User: My target is an HTH marR-type domain-containing protein: MSGSESGWTDGLSPSAKLVVKVLEYRGSLTQKEIIEQSRLSGRTVRNALEQLQRAGTVEKGICIEDARQNRYKLTPPVADRIAGGD
My starting minibinder is: SDDDDDDDDLEEILDVLIDLLEELGKRISRVGNPPPSLKAKAKELIEEAKDAKKRLGPSMSVKEVEKQIFWLFDKLFEIVAEFEKFLKEEKKKE
Where do they meet?

Advisor: Binder helices 1 and 3 and the loop before helix 1 face two target stretches, roughly S13 to Y25 and Q37 to T44. All structures and outcomes here are computed predictions, with no assay behind them. Each mutant is made from the running best, initially the starting binder, and replaces it only if predicted to bind better.

User: In helix 1, I13 rests on target P14 and L18, while E12 and E23 graze target L40 and R39. With E12D, I13E and E23Q, which way would binding move?

Advisor: Sharply downward, the prediction says, with no reliable pose. Putting a charge against nonpolar P14 and L18 is a plausible cause, but the three mutations can't be separated.

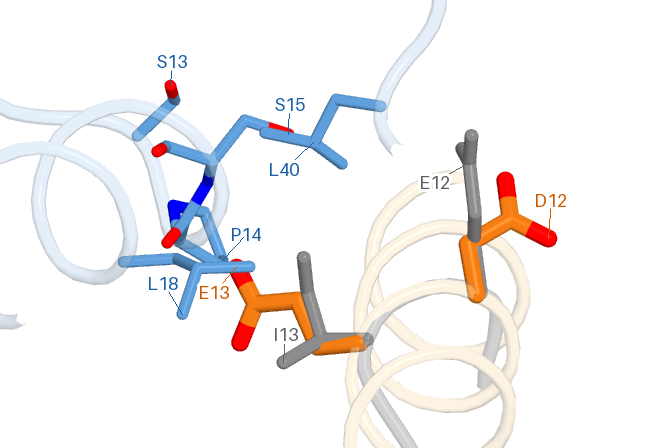
I13E and E12D near target P14, L18 and L40, with old side chains gray, new ones orange and target residues blue. Dashes in these pictures mark polar contacts in a single prediction; the text goes by what most predictions agree on, which may be fewer bonds.

User: E84, in helix 3, hydrogen-bonds to target Y25. What happens with E84A?

Advisor: Predicted binding deteriorates, and the pose becomes uncertain. Alanine cannot make that bond, which may help secure this end of the helix.

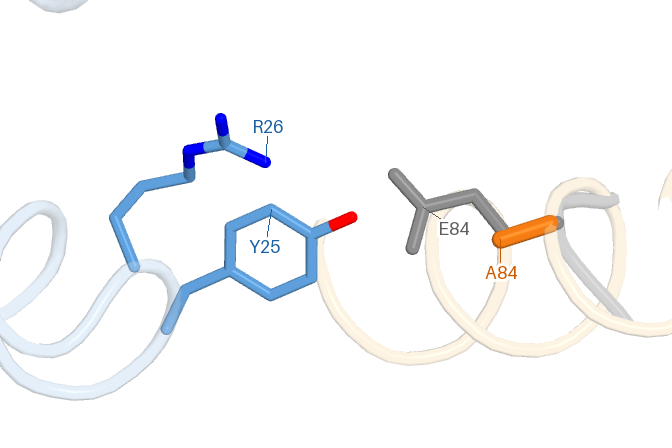
E84A near target Y25 and R26.

User: Loop residue D9 touches target P14 and hydrogen-bonds to S15. How does D9M stack up?

Advisor: Behind the running best in the prediction, without a dependable pose. Methionine probably cannot replace the carboxylate as a partner for S15.

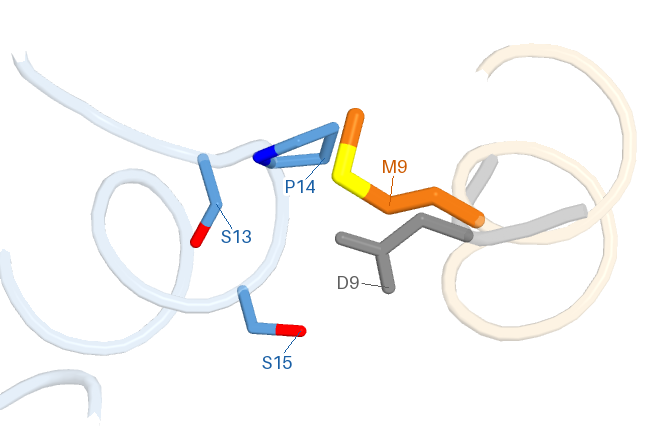
D9M near target S13, P14 and S15.

User: V16, in helix 1, lies against target R39. Is V16A worse?

Advisor: No, it's predicted to be better, and becomes the running best. A16 still touches R39, while binder E12 gains hydrogen bonds to target T44 and the S41 backbone, and binder D9 to the S15 backbone. The smaller side chain may let helix 1 settle closer.

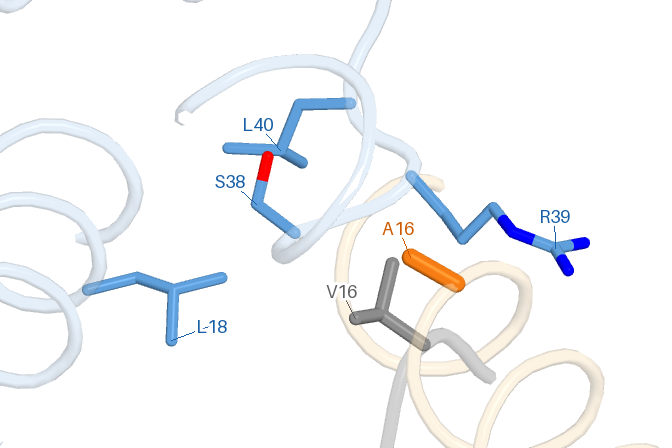
V16A near target S38, R39 and L40.

User: F70, in helix 3, contacts target P14, K17, L18 and K21. Where would F70S send binding?

Advisor: Downward, most likely. Serine only brushes K17, and binder D9 loses its hold on target P14 and S15, though binder V80 gains contact with Y25. In this pose, the ring seems to supply needed nonpolar surface.

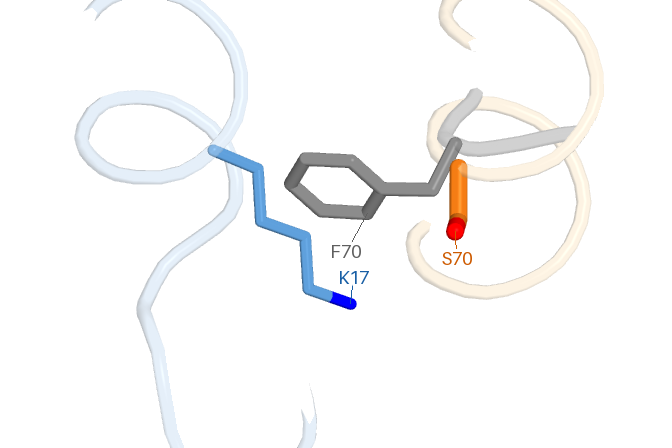
F70S near target K17.

User: L20, in helix 1, sits against target S38 and R39. What does L20I do?

Advisor: Binding probably deteriorates. Isoleucine keeps both partners, but binder D9, I13 and E66 lose packing against target P14, L18 and K17, respectively. Branching near the backbone may nudge the binder's seating.

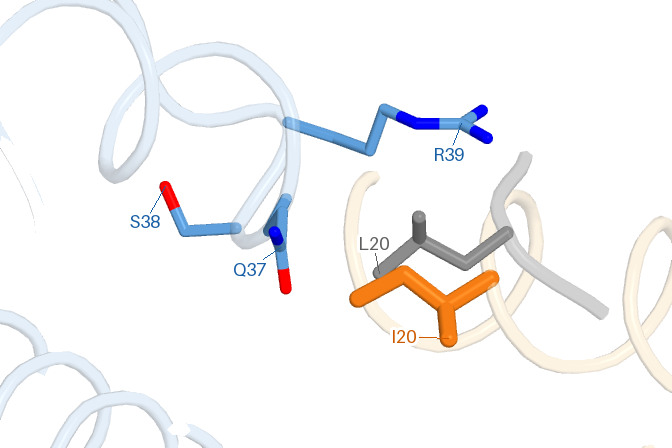
L20I near target Q37, S38 and R39.

User: D9 now touches target P14 and bonds to both the side chain and backbone of S15. How does D9Y compare?

Advisor: It's predicted to fall far behind, with no trustworthy pose. As with methionine, a bulky neutral residue seems a poor substitute for a compact hydrogen-bond acceptor.

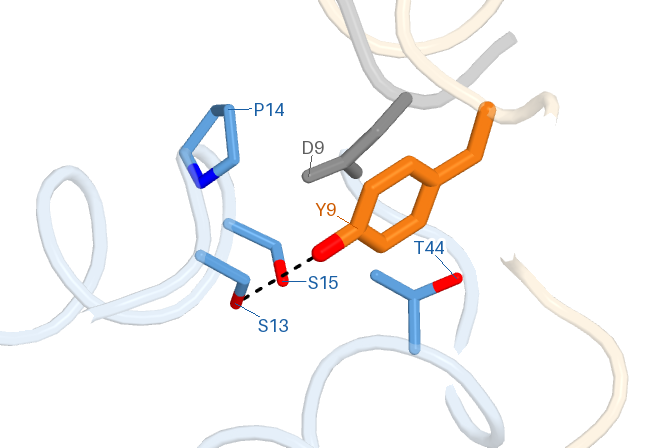
D9Y near target S13, P14 and S15.

User: E12 bonds to target S41 and T44, A16 touches R39, and F70 covers P14, K17, L18 and K21. Is E12V with A16S and F70Y worse?

Advisor: Yes, it's modelled as worse. V12 has no lasting contact, S16 bonds to the R39 backbone, and Y70 keeps only K17. The pose shifts, with binder D8 replacing D9 at target P14 and S15. Lost contacts at either 12 or 70 could be responsible.

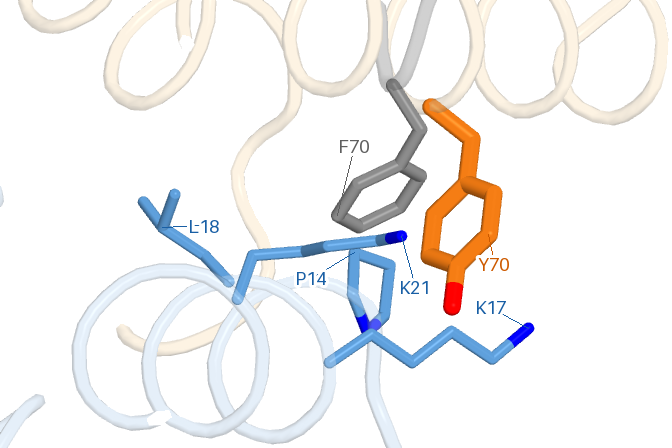
F70Y near target P14, K17, L18 and K21.

User: In helix 3, E66 and E84 form salt bridges with target K17 and R26, and F70 lies on the patch around L18. Which way would E66D, F70I and E84Q take binding?

Advisor: Downward, as computed. D66 touches target P14, I70 only K17, and Q84 bonds to Y25. Both salt bridges and binder D9's contacts disappear, so no single mutation can be blamed.

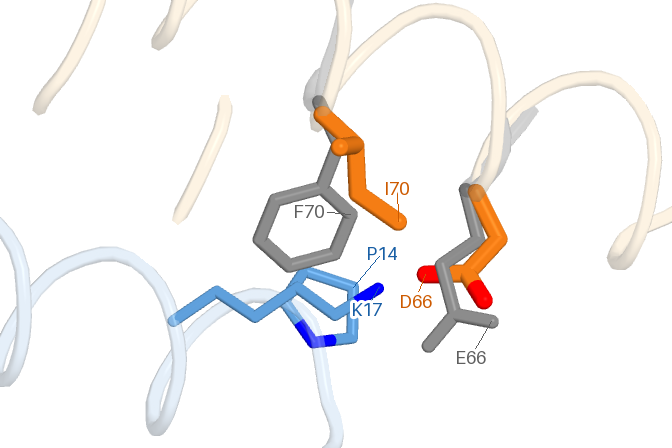
F70I and E66D near target P14 and K17.

User: A16 nestles against target R39. What happens with A16R?

Advisor: Predicted binding deteriorates badly, and no convincing pose emerges. A long cation probably crowds this spot and repels R39, consistent with alanine outdoing valine.

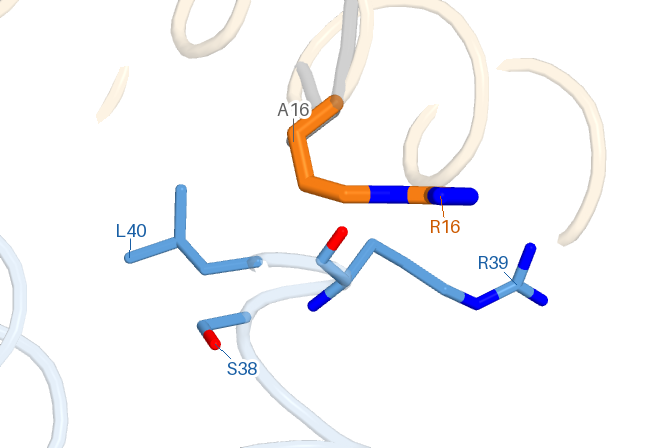
A16R near target S38, R39 and L40.

User: I13 contacts target P14, S15 and L18, while E47 in helix 2 and K91 in helix 3 have no stable partner. How does I13V with E47R and K91R stack up?

Advisor: Ahead in the prediction, so all three carry forward. V13 keeps the same partners, and neither arginine engages the target steadily. The contacts don't explain the gain or show which mutation supplies it.

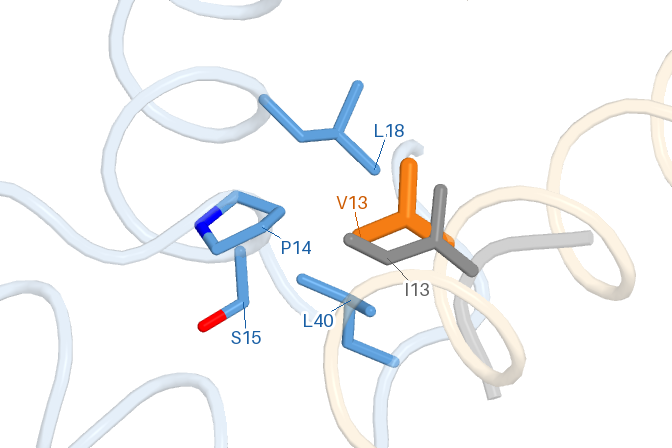
I13V near target P14, S15 and L18.

User: F70 still spans target P14, K17, L18 and K21. Is F70E worse?

Advisor: Yes, it's predicted to be worse. Glutamate barely reaches K17, and binder E66 stops packing there. Despite the nearby lysines, negative charge apparently can't replace the ring's packing.

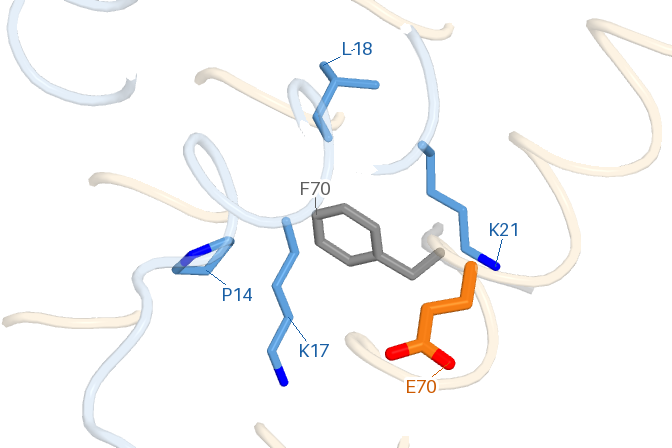
F70E near target P14, K17, L18 and K21.

User: Loop residue D5 has no regular partner, E66 pairs with target K17, and F70 covers the same patch. Where would binding go with D5E, E66Q and F70S?

Advisor: Steeply downward, most likely. None of the new residues holds a contact, though binder F73 picks up target K21. Losing salt bridge and ring together may leave K17 unsupported.

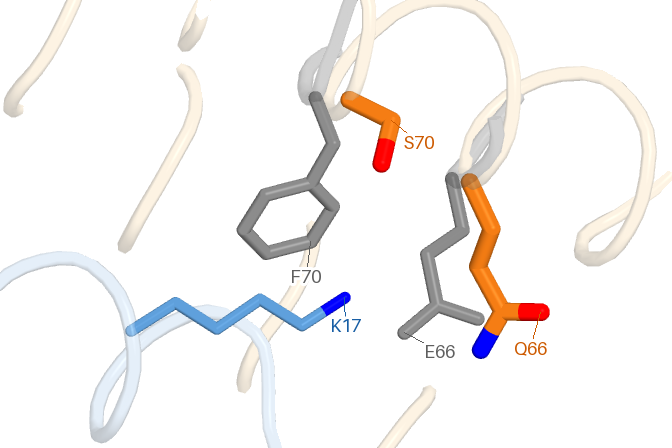
F70S and E66Q near target K17.

User: What does F70S alone do to this running best, where the ring meets those same four target residues?

Advisor: Predicted binding deteriorates, though less than with the triple. Serine makes no steady contact, and binder E66 loses its packing on target K17. The comparison suggests that E66Q, D5E or both added to the triple's loss.

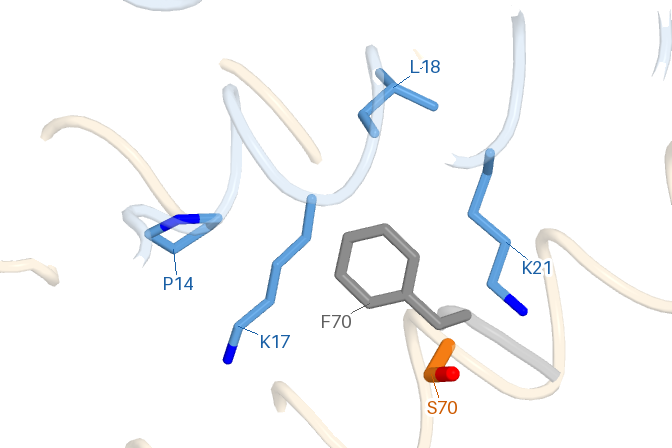
F70S near target P14, K17, L18 and K21.

User: F73, in helix 3, touches only target L18. How does F73I compare?

Advisor: It's predicted to come out ahead, and becomes the running best. The pose shifts, and I73 meets target K17, L18 and K21. Binder E66 and I69 reach P14, and binder D74 forms a salt bridge with K17, while D9 lets go of P14 and S15. The more compact side chain may seat helix 3 better.

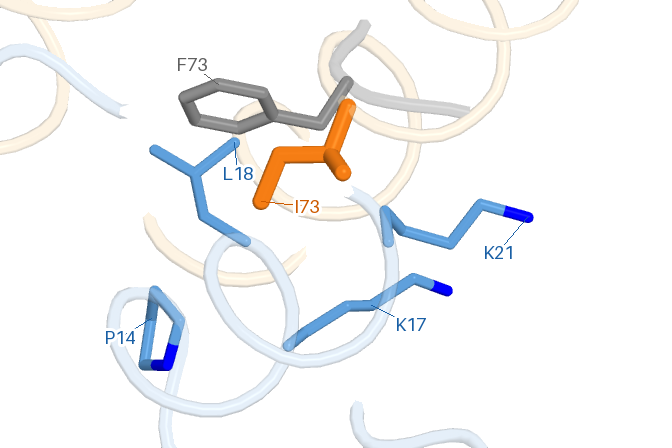
F73I near target P14, K17, L18 and K21.

User: In helix 1, D19 forms a salt bridge with target R39, and L20 touches S38 and R39. F70 now lies on target S13, P14 and K17. Is D19S with L20I and F70S worse?

Advisor: No, predicted binding is comparable, so the running best stays. S19 hydrogen-bonds to R39, I20 keeps both partners, and S70 hydrogen-bonds to K17. L20I and F70S each hurt earlier, so the new pose may be more forgiving, or D19S may compensate.

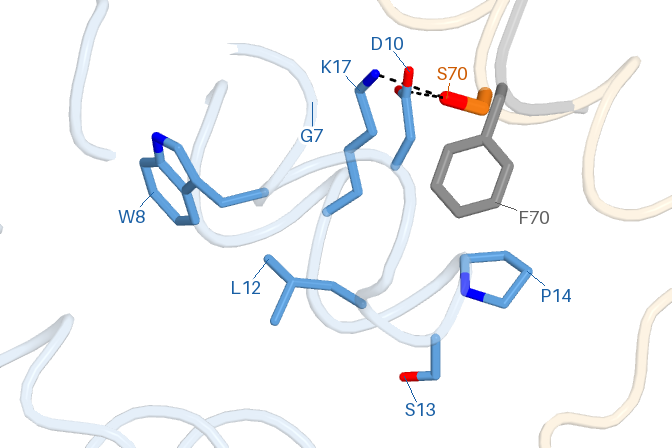
F70S near target S13, P14 and K17.

User: E23 now pairs with target R39, while loop residue D7 and A81 in helix 3 lack steady contacts. Which way would D7I, E23D and A81V move binding?

Advisor: Probably nowhere: the prediction stays flat, and they aren't kept. D23 preserves the salt bridge, I7 stays unengaged, and V81 touches target Y25. The shorter acid seems adequate, and the added contact brings no evident gain.

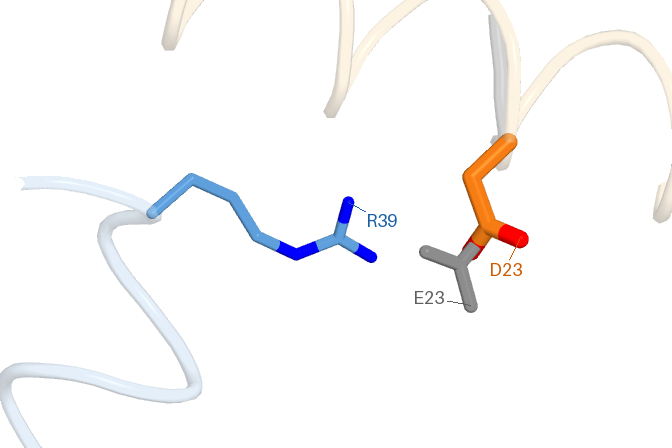
E23D near target R39.

User: Which design is best overall?

Advisor: The one carrying I13V, V16A, E47R, F73I and K91R, which has a confidently modelled interface and is predicted to bind far better than the start: SDDDDDDDDLEEVLDALIDLLEELGKRISRVGNPPPSLKAKAKELIREAKDAKKRLGPSMSVKEVEKQIFWLIDKLFEIVAEFEKFLKEERKKE

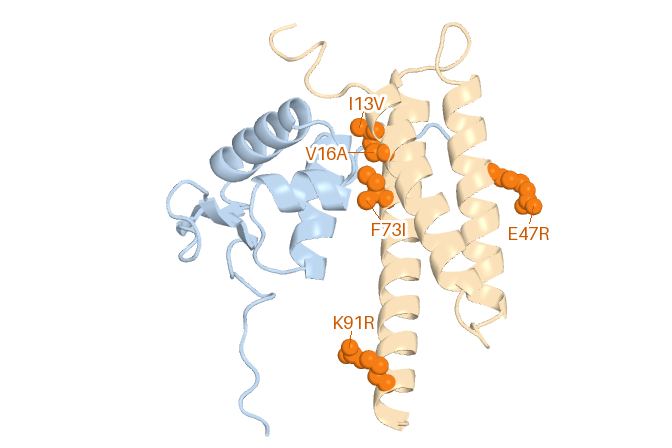
The whole final complex, with the target pale blue, the binder pale orange and side chains that differ from the start as orange spheres.

User: What does this target want from a binder?

Advisor: The predictions favor a nonpolar center edged with acids. Binder L10, V13, I69 and F70 gather around target P14, I73 meets K17, L18 and K21, and F77 extends the packing to V22 and Y25. Isoleucine is preferred to phenylalanine at 73. Phenylalanine is the safest choice at 70, although that may depend on the pose. Against target R39, the preference is for small alanine at 16 and leucine at 20.

Around the edge, binder E12 hydrogen-bonds to target S41 and T44, D19 and E23 pair with R39, D74 with K17, and D6 with R43, though none of these was tested alone. A loop aspartate holds target S15, first D9 and finally D8, and binder E84 lies against Y25.

The predictions argue against bulk or positive charge at 16, large neutral residues at 9, alanine at 84, glutamate at 70 and, more tentatively, charge at 13.